Designing a minibinder for a Streptomyces pyridoxamine 5'-phosphate oxidase family protein

Target sequence: MALTREERETFLKEPHIAAFAVDAGAGRAPLTVPIWYQYEPDGTVWILIQADSRKNQLLSAAGRFSLMVDRLEPTIRYVSVEGPVLDTTPATREQLHEISARYLPADKVDGYVDFSWKEHGSQVIVRMRPERWLSSDLGTV

Starting binder: MSYEENKREILEIVRILRSQDSKDLRKQGDRLAELYEEKKGDPEKIKKLYETWAEFSQYLVYILGD

The predicted pose of the binder on its target:
């Protein structure tokens, strides 16, 4: 059965590791790397990256990116979204905590946040509103 | 773990980070090496340095990178 809108959105709300992709220009294939993300109740997506990163440089030039998440169990499923960058803002420690808590065991979150905040330099939140969706799940049989 | 074991493990993490394709991960290797030099000779600081970086370095893949 094809994924409904509710199923696609519910899947994004789960903390899957995403494949991040952004146009690299100059006849290059897109930059594609793994990333953590958050999917908000209002339908926006955000990522947390270093202000001084190739990802942020390419995002500033391209103005859009995509994320794809998948799983193998209980059924093979993927959801892919793409859309324009809405804004880029300085990350707060609370936002770093929020995204870290999505992916890390609860007892590791505070330690990781202290580590990242101290050691990773200036970080930004890049927000996007999904405009285009692809998804598939053929179910189990 | 002994001071010498913690030292060896920190320097191995430095080596691994410095071998990465990503410049941001290599810079983290340089940062760890700098922290090691600041703290070497203090067994408790070296133990904490190792424990922090051993626990959290694997997640750098999802935050840092090109």
């Amino acid at each position: 059965m094809a994924l409904t809108r509710e199923e696609r959105e519910t899947f994004l709300k789960e903390p899957h590791i995403a494949a991040f992709a952004v146009d690299a220009g100059a006849g290059r294939a897109p930059l594609t790397v793994p990333i953590w993300y958050q999917y908000e109740p209002d339908g926006t997506v955000w990522i947390l990256i270093q202000a001084d990163s190739r990802k942020n440089q390419l995002l500033s030039a391209a103005g859009r990116f995509s994320l794809m998440v998948d799983r193998l169990e209980p059924t093979i499923r993927y959801v892919s979204v793409e859309g324009p960058v809405l804004d880029t803002t300085p990350a707060t420690r609370e936002q770093l905590h929020e995204i870290s808590a999505r992916y890390l065991p609860a007892d590791k979150v505070d330690g990781y946040v202290d580590f990242s905040w101290k050691e990773h330099g200036s970080q930004v939140i890049v927000r996007m509103r999904p405009e285009r969706w692809l998804s598939s799940d053929l179910g189990t049989v | 773990m002994s001071y010498e074991e913690n030292k060896r493990e920190i320097l191995e993490i430095v080596r691994i980070l410095r071998s990465q394709d990503s410049k941001d991960l290599r810079k983290q290797g340089d940062r760890l090496a700098e922290l090691y030099e600041e703290k070497k000779g203090d067994p408790e600081k070296i133990k904490k340095l190792y424990e922090t970086w051993a626990e959290f370095s694997q997640y750098l893949v999802y935050i840092l990178g090109d």

All structures and changes in binding here are predicted rather than measured.

Q: In trial 1, would you keep or drop I63T, in the binder's third helix?

A: Keep it; predicted binding improves. Threonine still rests against target W36 and adds a hydrogen bond to target Y112, which isoleucine cannot make and which may explain the gain. This becomes the reference, the design that subsequent mutations build on.

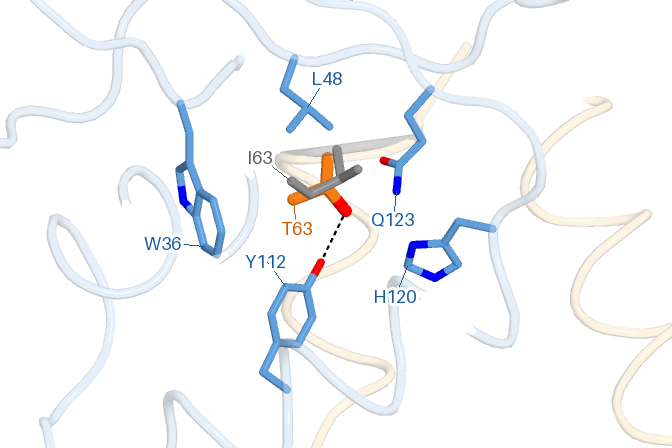
I63T near target W36 and Y112, with the old side chain gray, the new one orange and target residues blue. These views use one predicted model apiece and draw its polar contacts as dashes; some don't hold up in repeat predictions, and the text doesn't count them.

Q: In trial 2, would D24H, Q28N and Y62W hurt how the binder sticks?

A: Yes, they are predicted to hurt, so the reference stays. In helix 2, H24 replaces a like-charge clash with a hydrogen bond to target D52, while N28 bonds to target H120 instead of the E119 backbone. In helix 3, W62 keeps tyrosine's partners. No single mutation can be blamed.

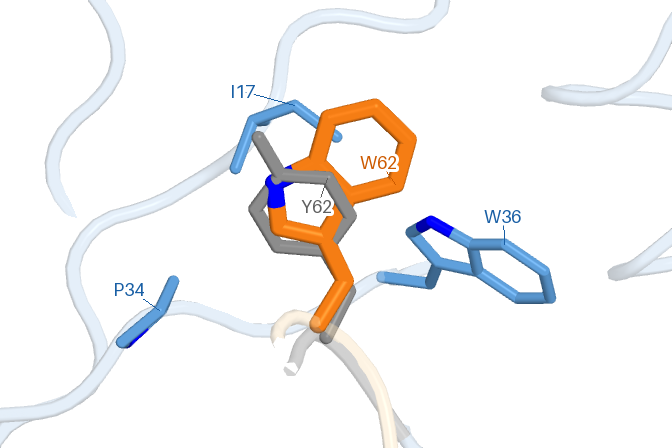
Y62W beside target I17, P34 and W36.

Q: Does Q28T, trial 3, improve complementarity with the target?

A: No, computed binding worsens sharply, and it is discarded. Glutamine hydrogen-bonds to the backbone of target E119, whereas threonine makes no lasting contact, probably because it is too short.

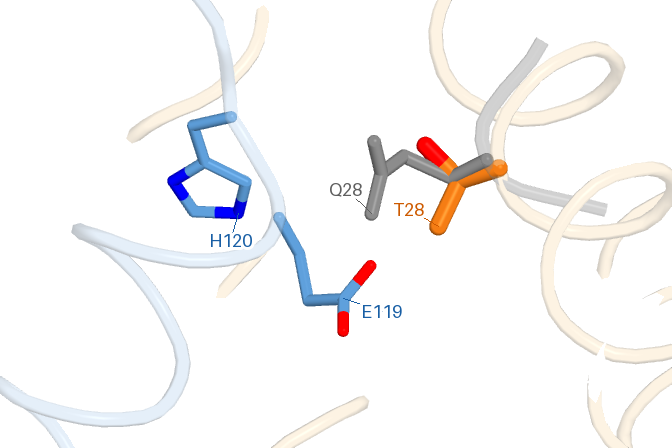
Q28T near target E119 and H120.

Q: Would you keep or drop trial 4's helix 3 pair, Y59D and L64W?

A: Drop it; predicted binding suffers badly, with no reliable placement of the binder. Y59 lay against target W36, L104 and Y112, and L64 against target Q50 and H120. Either a charge in that greasy patch or tryptophan's bulk could be responsible.

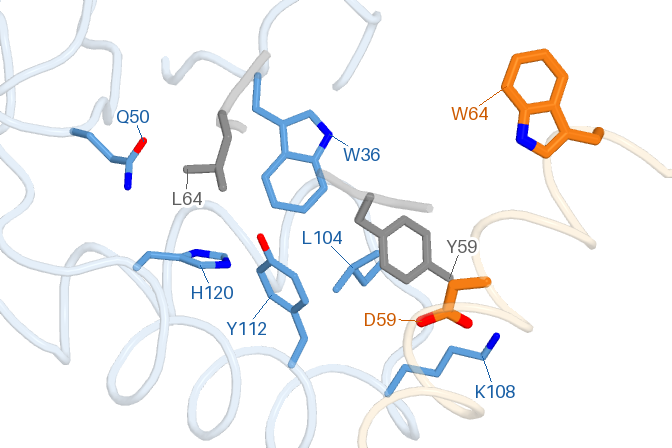
Y59D and L64W laid onto the earlier design's pose, near target W36, Q50, Y112 and H120.

Q: Would E55Y, in helix 3, hurt binding in trial 5?

A: Yes, it is predicted to hurt greatly and is set aside. Glutamate only grazes target K108; tyrosine leans on it, but binder Y59 loses target Y112. Removing a negative charge near lysine and disturbing Y59 may both matter.

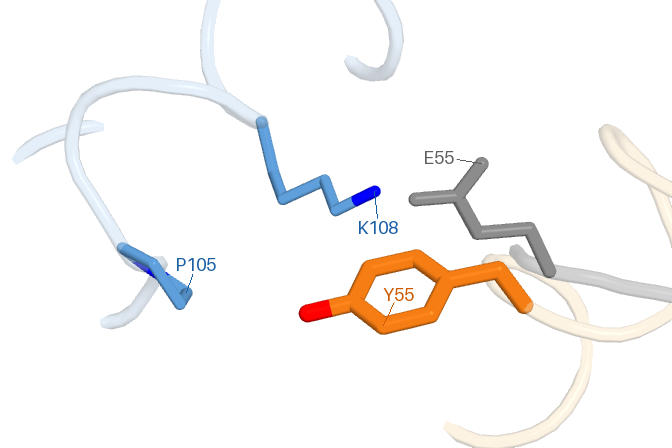
E55Y near target P105 and K108.

Q: Does W53L, trial 6, improve the interface?

A: No, modelled binding worsens greatly and the binding position becomes uncertain, so W53 stays. This helix 3 tryptophan covers target F115 and E119, a surface leucine is presumably too small to span.

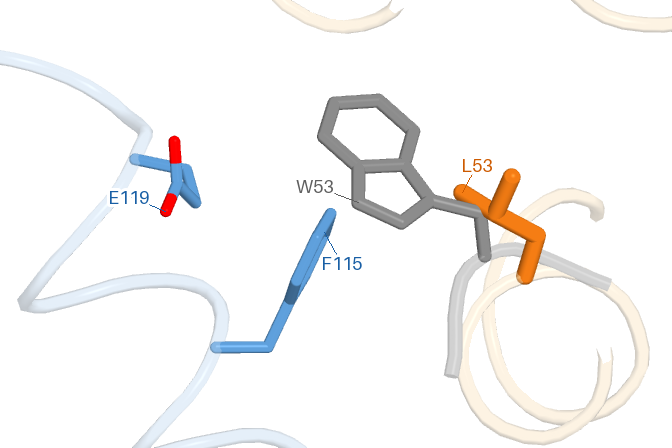
W53L beside target F115 and E119.

Q: Would you keep or drop trial 7's D24N, F56Y and L64F?

A: Either way; predicted binding hardly shifts, and the reference stays. N24 removes the repulsion from target D52 and bonds to its backbone. In helix 3, Y56 still meets target G111, Y112 and F115, and F64 still meets target Q50 and H120, suggesting both swaps are tolerated.

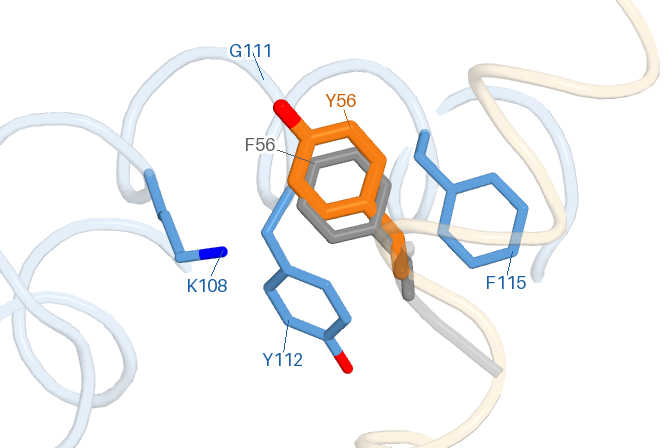
F56Y among target G111, Y112 and F115.

Q: Would Q58P and L60M, both in helix 3, hurt in trial 8?

A: No, they should actually help, and this becomes the reference. Flexible methionine keeps leucine's contact with target H120 and also reaches F115, while binder Y59 gains target K108. Position 58 has no stable contact before or after. M60 is the plausible contributor, though proline could reshape the helix and neither is tested alone.

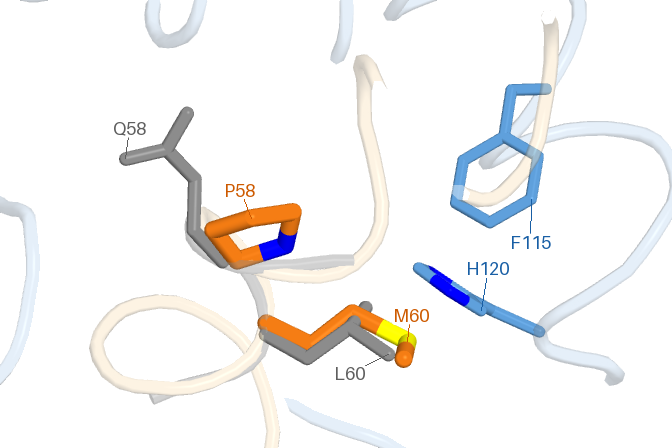
L60M and Q58P, with target F115 and H120.

Q: Do F56I, Y62W and D66I improve complementarity in trial 9?

A: No, predicted binding worsens greatly, with no dependable pose, and all are dropped. The mutations remove F56's ring from target Y112 and F115, enlarge residue 62, and make the terminal residue hydrophobic where its backbone bonded to target R54 and K55. Their effects cannot be separated.

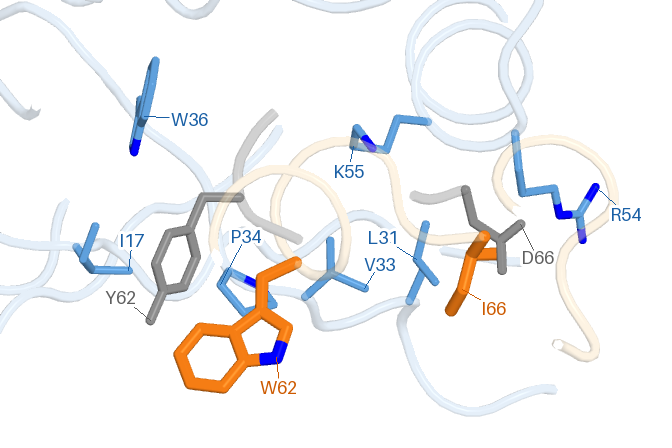
Y62W and D66I near target P34, W36, R54 and K55.

Q: Would you keep or drop Y3N, D24P and K27R in trial 10?

A: Either way; computed binding is about the same, so none is adopted. Position 3, in helix 1, stays off the interface. P24 sheds the repulsive charge and touches target Q50 and S53. In helix 2, R27 keeps lysine's salt bridge to target D52 and adds a bond to its backbone. The extra contacts bring no clear benefit.

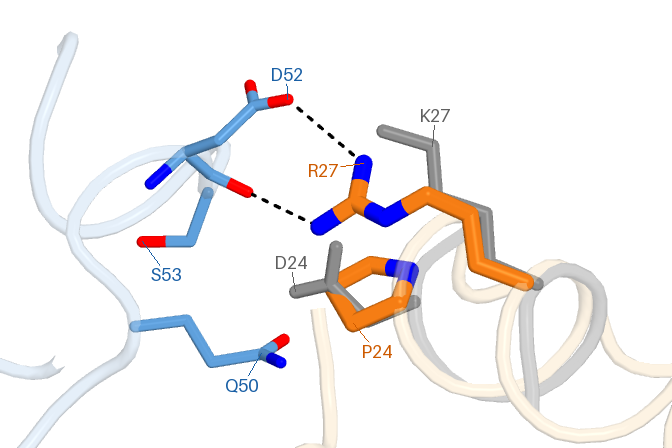
D24P and K27R beside target Q50, D52 and S53.

Q: Would K27R alone hurt in trial 11?

A: No, likely no real effect, and the reference is unchanged. Both positive side chains form a salt bridge with target D52.

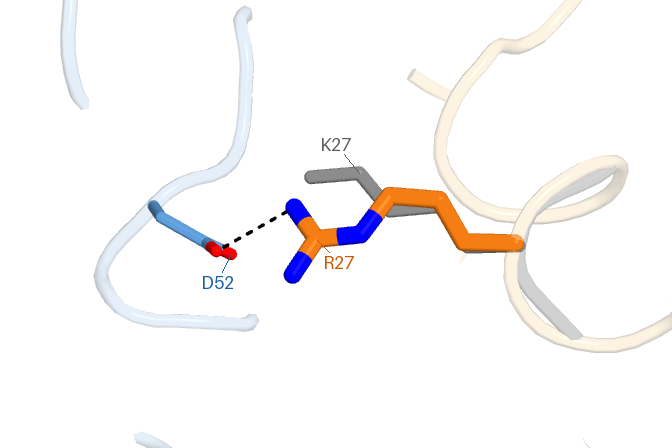
K27R beside target D52.

Q: Does R15E, trial 12, improve the interface?

A: No, predicted binding is essentially unchanged, and R15 stays. This helix 1 position holds no target contact with either charge.

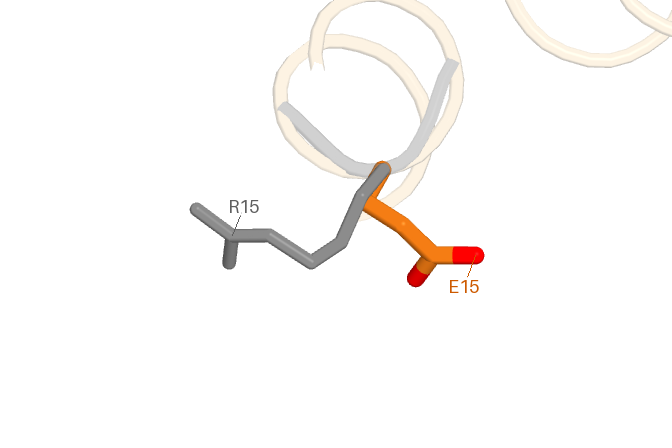
R15E, with no target residue close enough to draw.

Q: Would you keep or drop trial 13's Q28R and Y62M?

A: Drop them; predicted binding suffers greatly. R28 still bonds to the backbone of target E119, and M62 still touches target I17, P34 and W36. The contacts do not explain the loss.

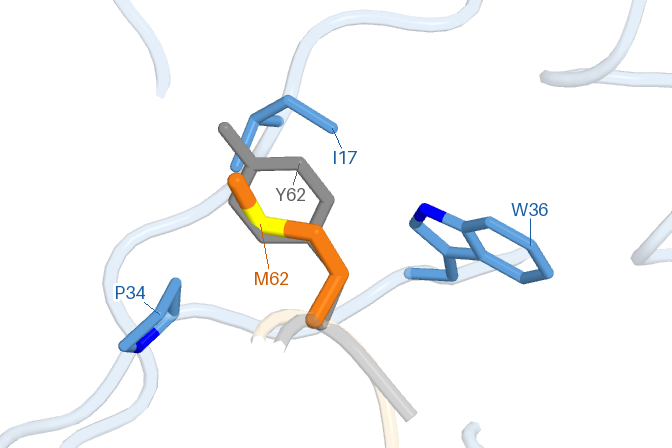
Y62M beside target I17, P34 and W36.

Q: Would D24P, K27R and G65A hurt in trial 14?

A: No, they are expected to help, and this becomes the reference. P24 rests on target Q50, while R27 bonds to both target Q50 and D52. In the terminal loop, A65 keeps its backbone bond to target K55 and adds a methyl against target V33. Binder Y59 and D66 also gain packing. Comparison with trial 10 points toward alanine, although that variant also carried Y3N.

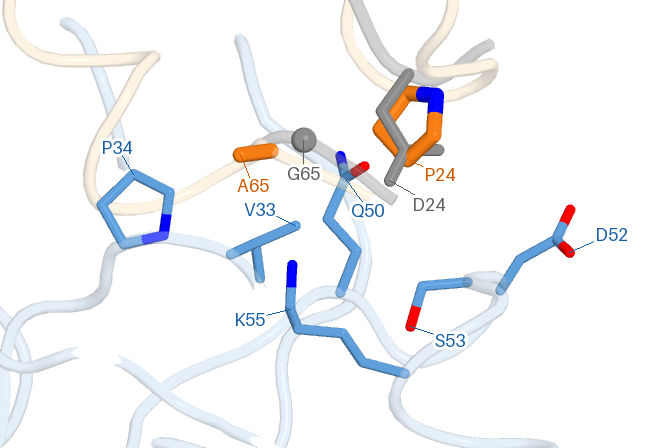
G65A and D24P near target V33, Q50, D52 and K55.

Q: Does T63F improve complementarity in trial 15?

A: No, modelled binding worsens, and T63 stays. Threonine now touches only target W36; phenylalanine also reaches target L48, L96 and Y112. However, binder Y62 loses its backbone hydrogen bond to target W36, suggesting the ring displaces its neighbor.

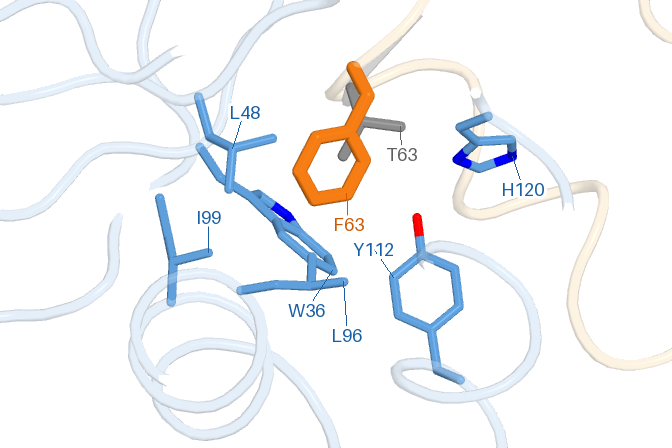
T63F among target W36, L48, L96 and Y112.

Q: Would you keep or drop F56Y, L64Q and D66M in trial 16?

A: Either way; predicted binding barely moves, and the reference stands. Y56 keeps the same partners, and Q64 adds hydrogen bonds to target Q50 and H120. M66 trades a salt bridge with target K55 for packing on target L31 and V33, while binder Y59 and Y62 lose some contact with target W36. Gains and losses may cancel.

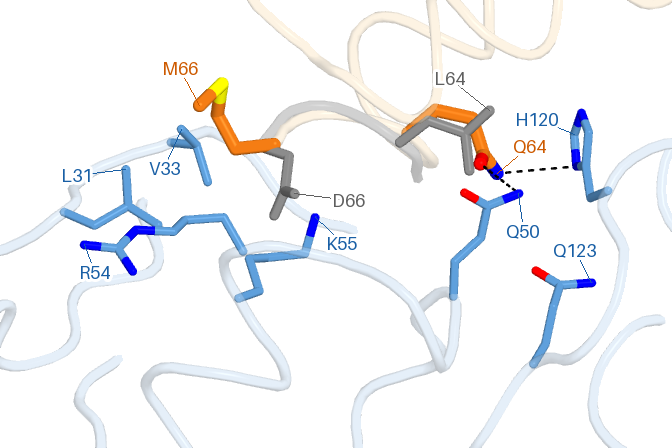
D66M and L64Q near target L31, V33, Q50, K55 and H120.

Q: Would Q28Y and Y62T hurt in trial 17?

A: Yes, they are predicted to hurt greatly and are rejected. Y28 lies against target F115 and E119 without glutamine's hydrogen bond, and binder W53 loses both those partners, perhaps crowded out. T62 lacks the backbone bond to target W36. Either mutation could contribute.

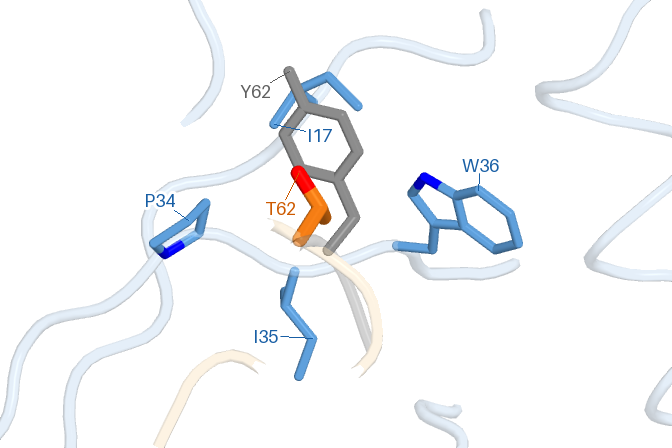
Y62T beside target I17, P34, I35 and W36.

The best design is trial 14's, carrying D24P, K27R, Q58P, L60M, I63T and G65A. It is predicted to bind far better than the start, with a confidently modelled interface.

Final binder: MSYEENKREILEIVRILRSQDSKPLRRQGDRLAELYEEKKGDPEKIKKLYETWAEFSPYMVYTLAD

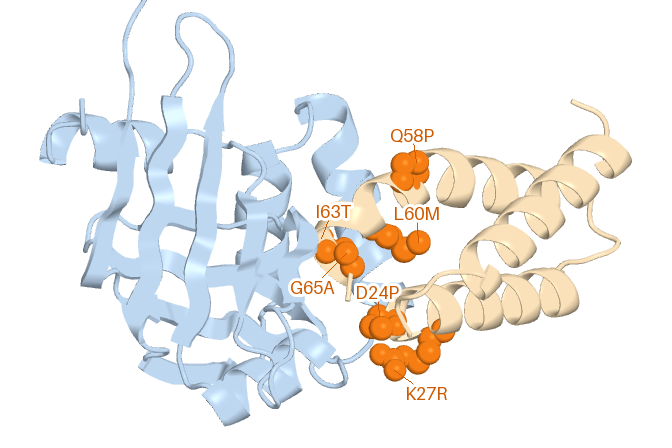
The final complex, with target pale blue, binder pale orange and side chains that differ from the start as orange spheres.

The predictions favor an aromatic face on binder helix 3: W53 and phenylalanine or tyrosine at 56 against target F115, and Y59 and Y62 against target W36. Single mutations support keeping W53, Q28 for the target E119 backbone, E55 near target K108, and a small polar residue at 63. Positions 59 and 62 are changed only in combinations, but all of those score worse in the predictions.

Around this core, the favored design has methionine at 60 by target F115 and H120, proline at 24 by target Q50, a positive residue at 27 facing target D52, and alanine at 65 against target V33. Positions 64 and 66 appear more tolerant. Avoid shrinking W53, replacing Q28, or putting rings at 55 and 63, where extra packing comes with weaker predicted binding.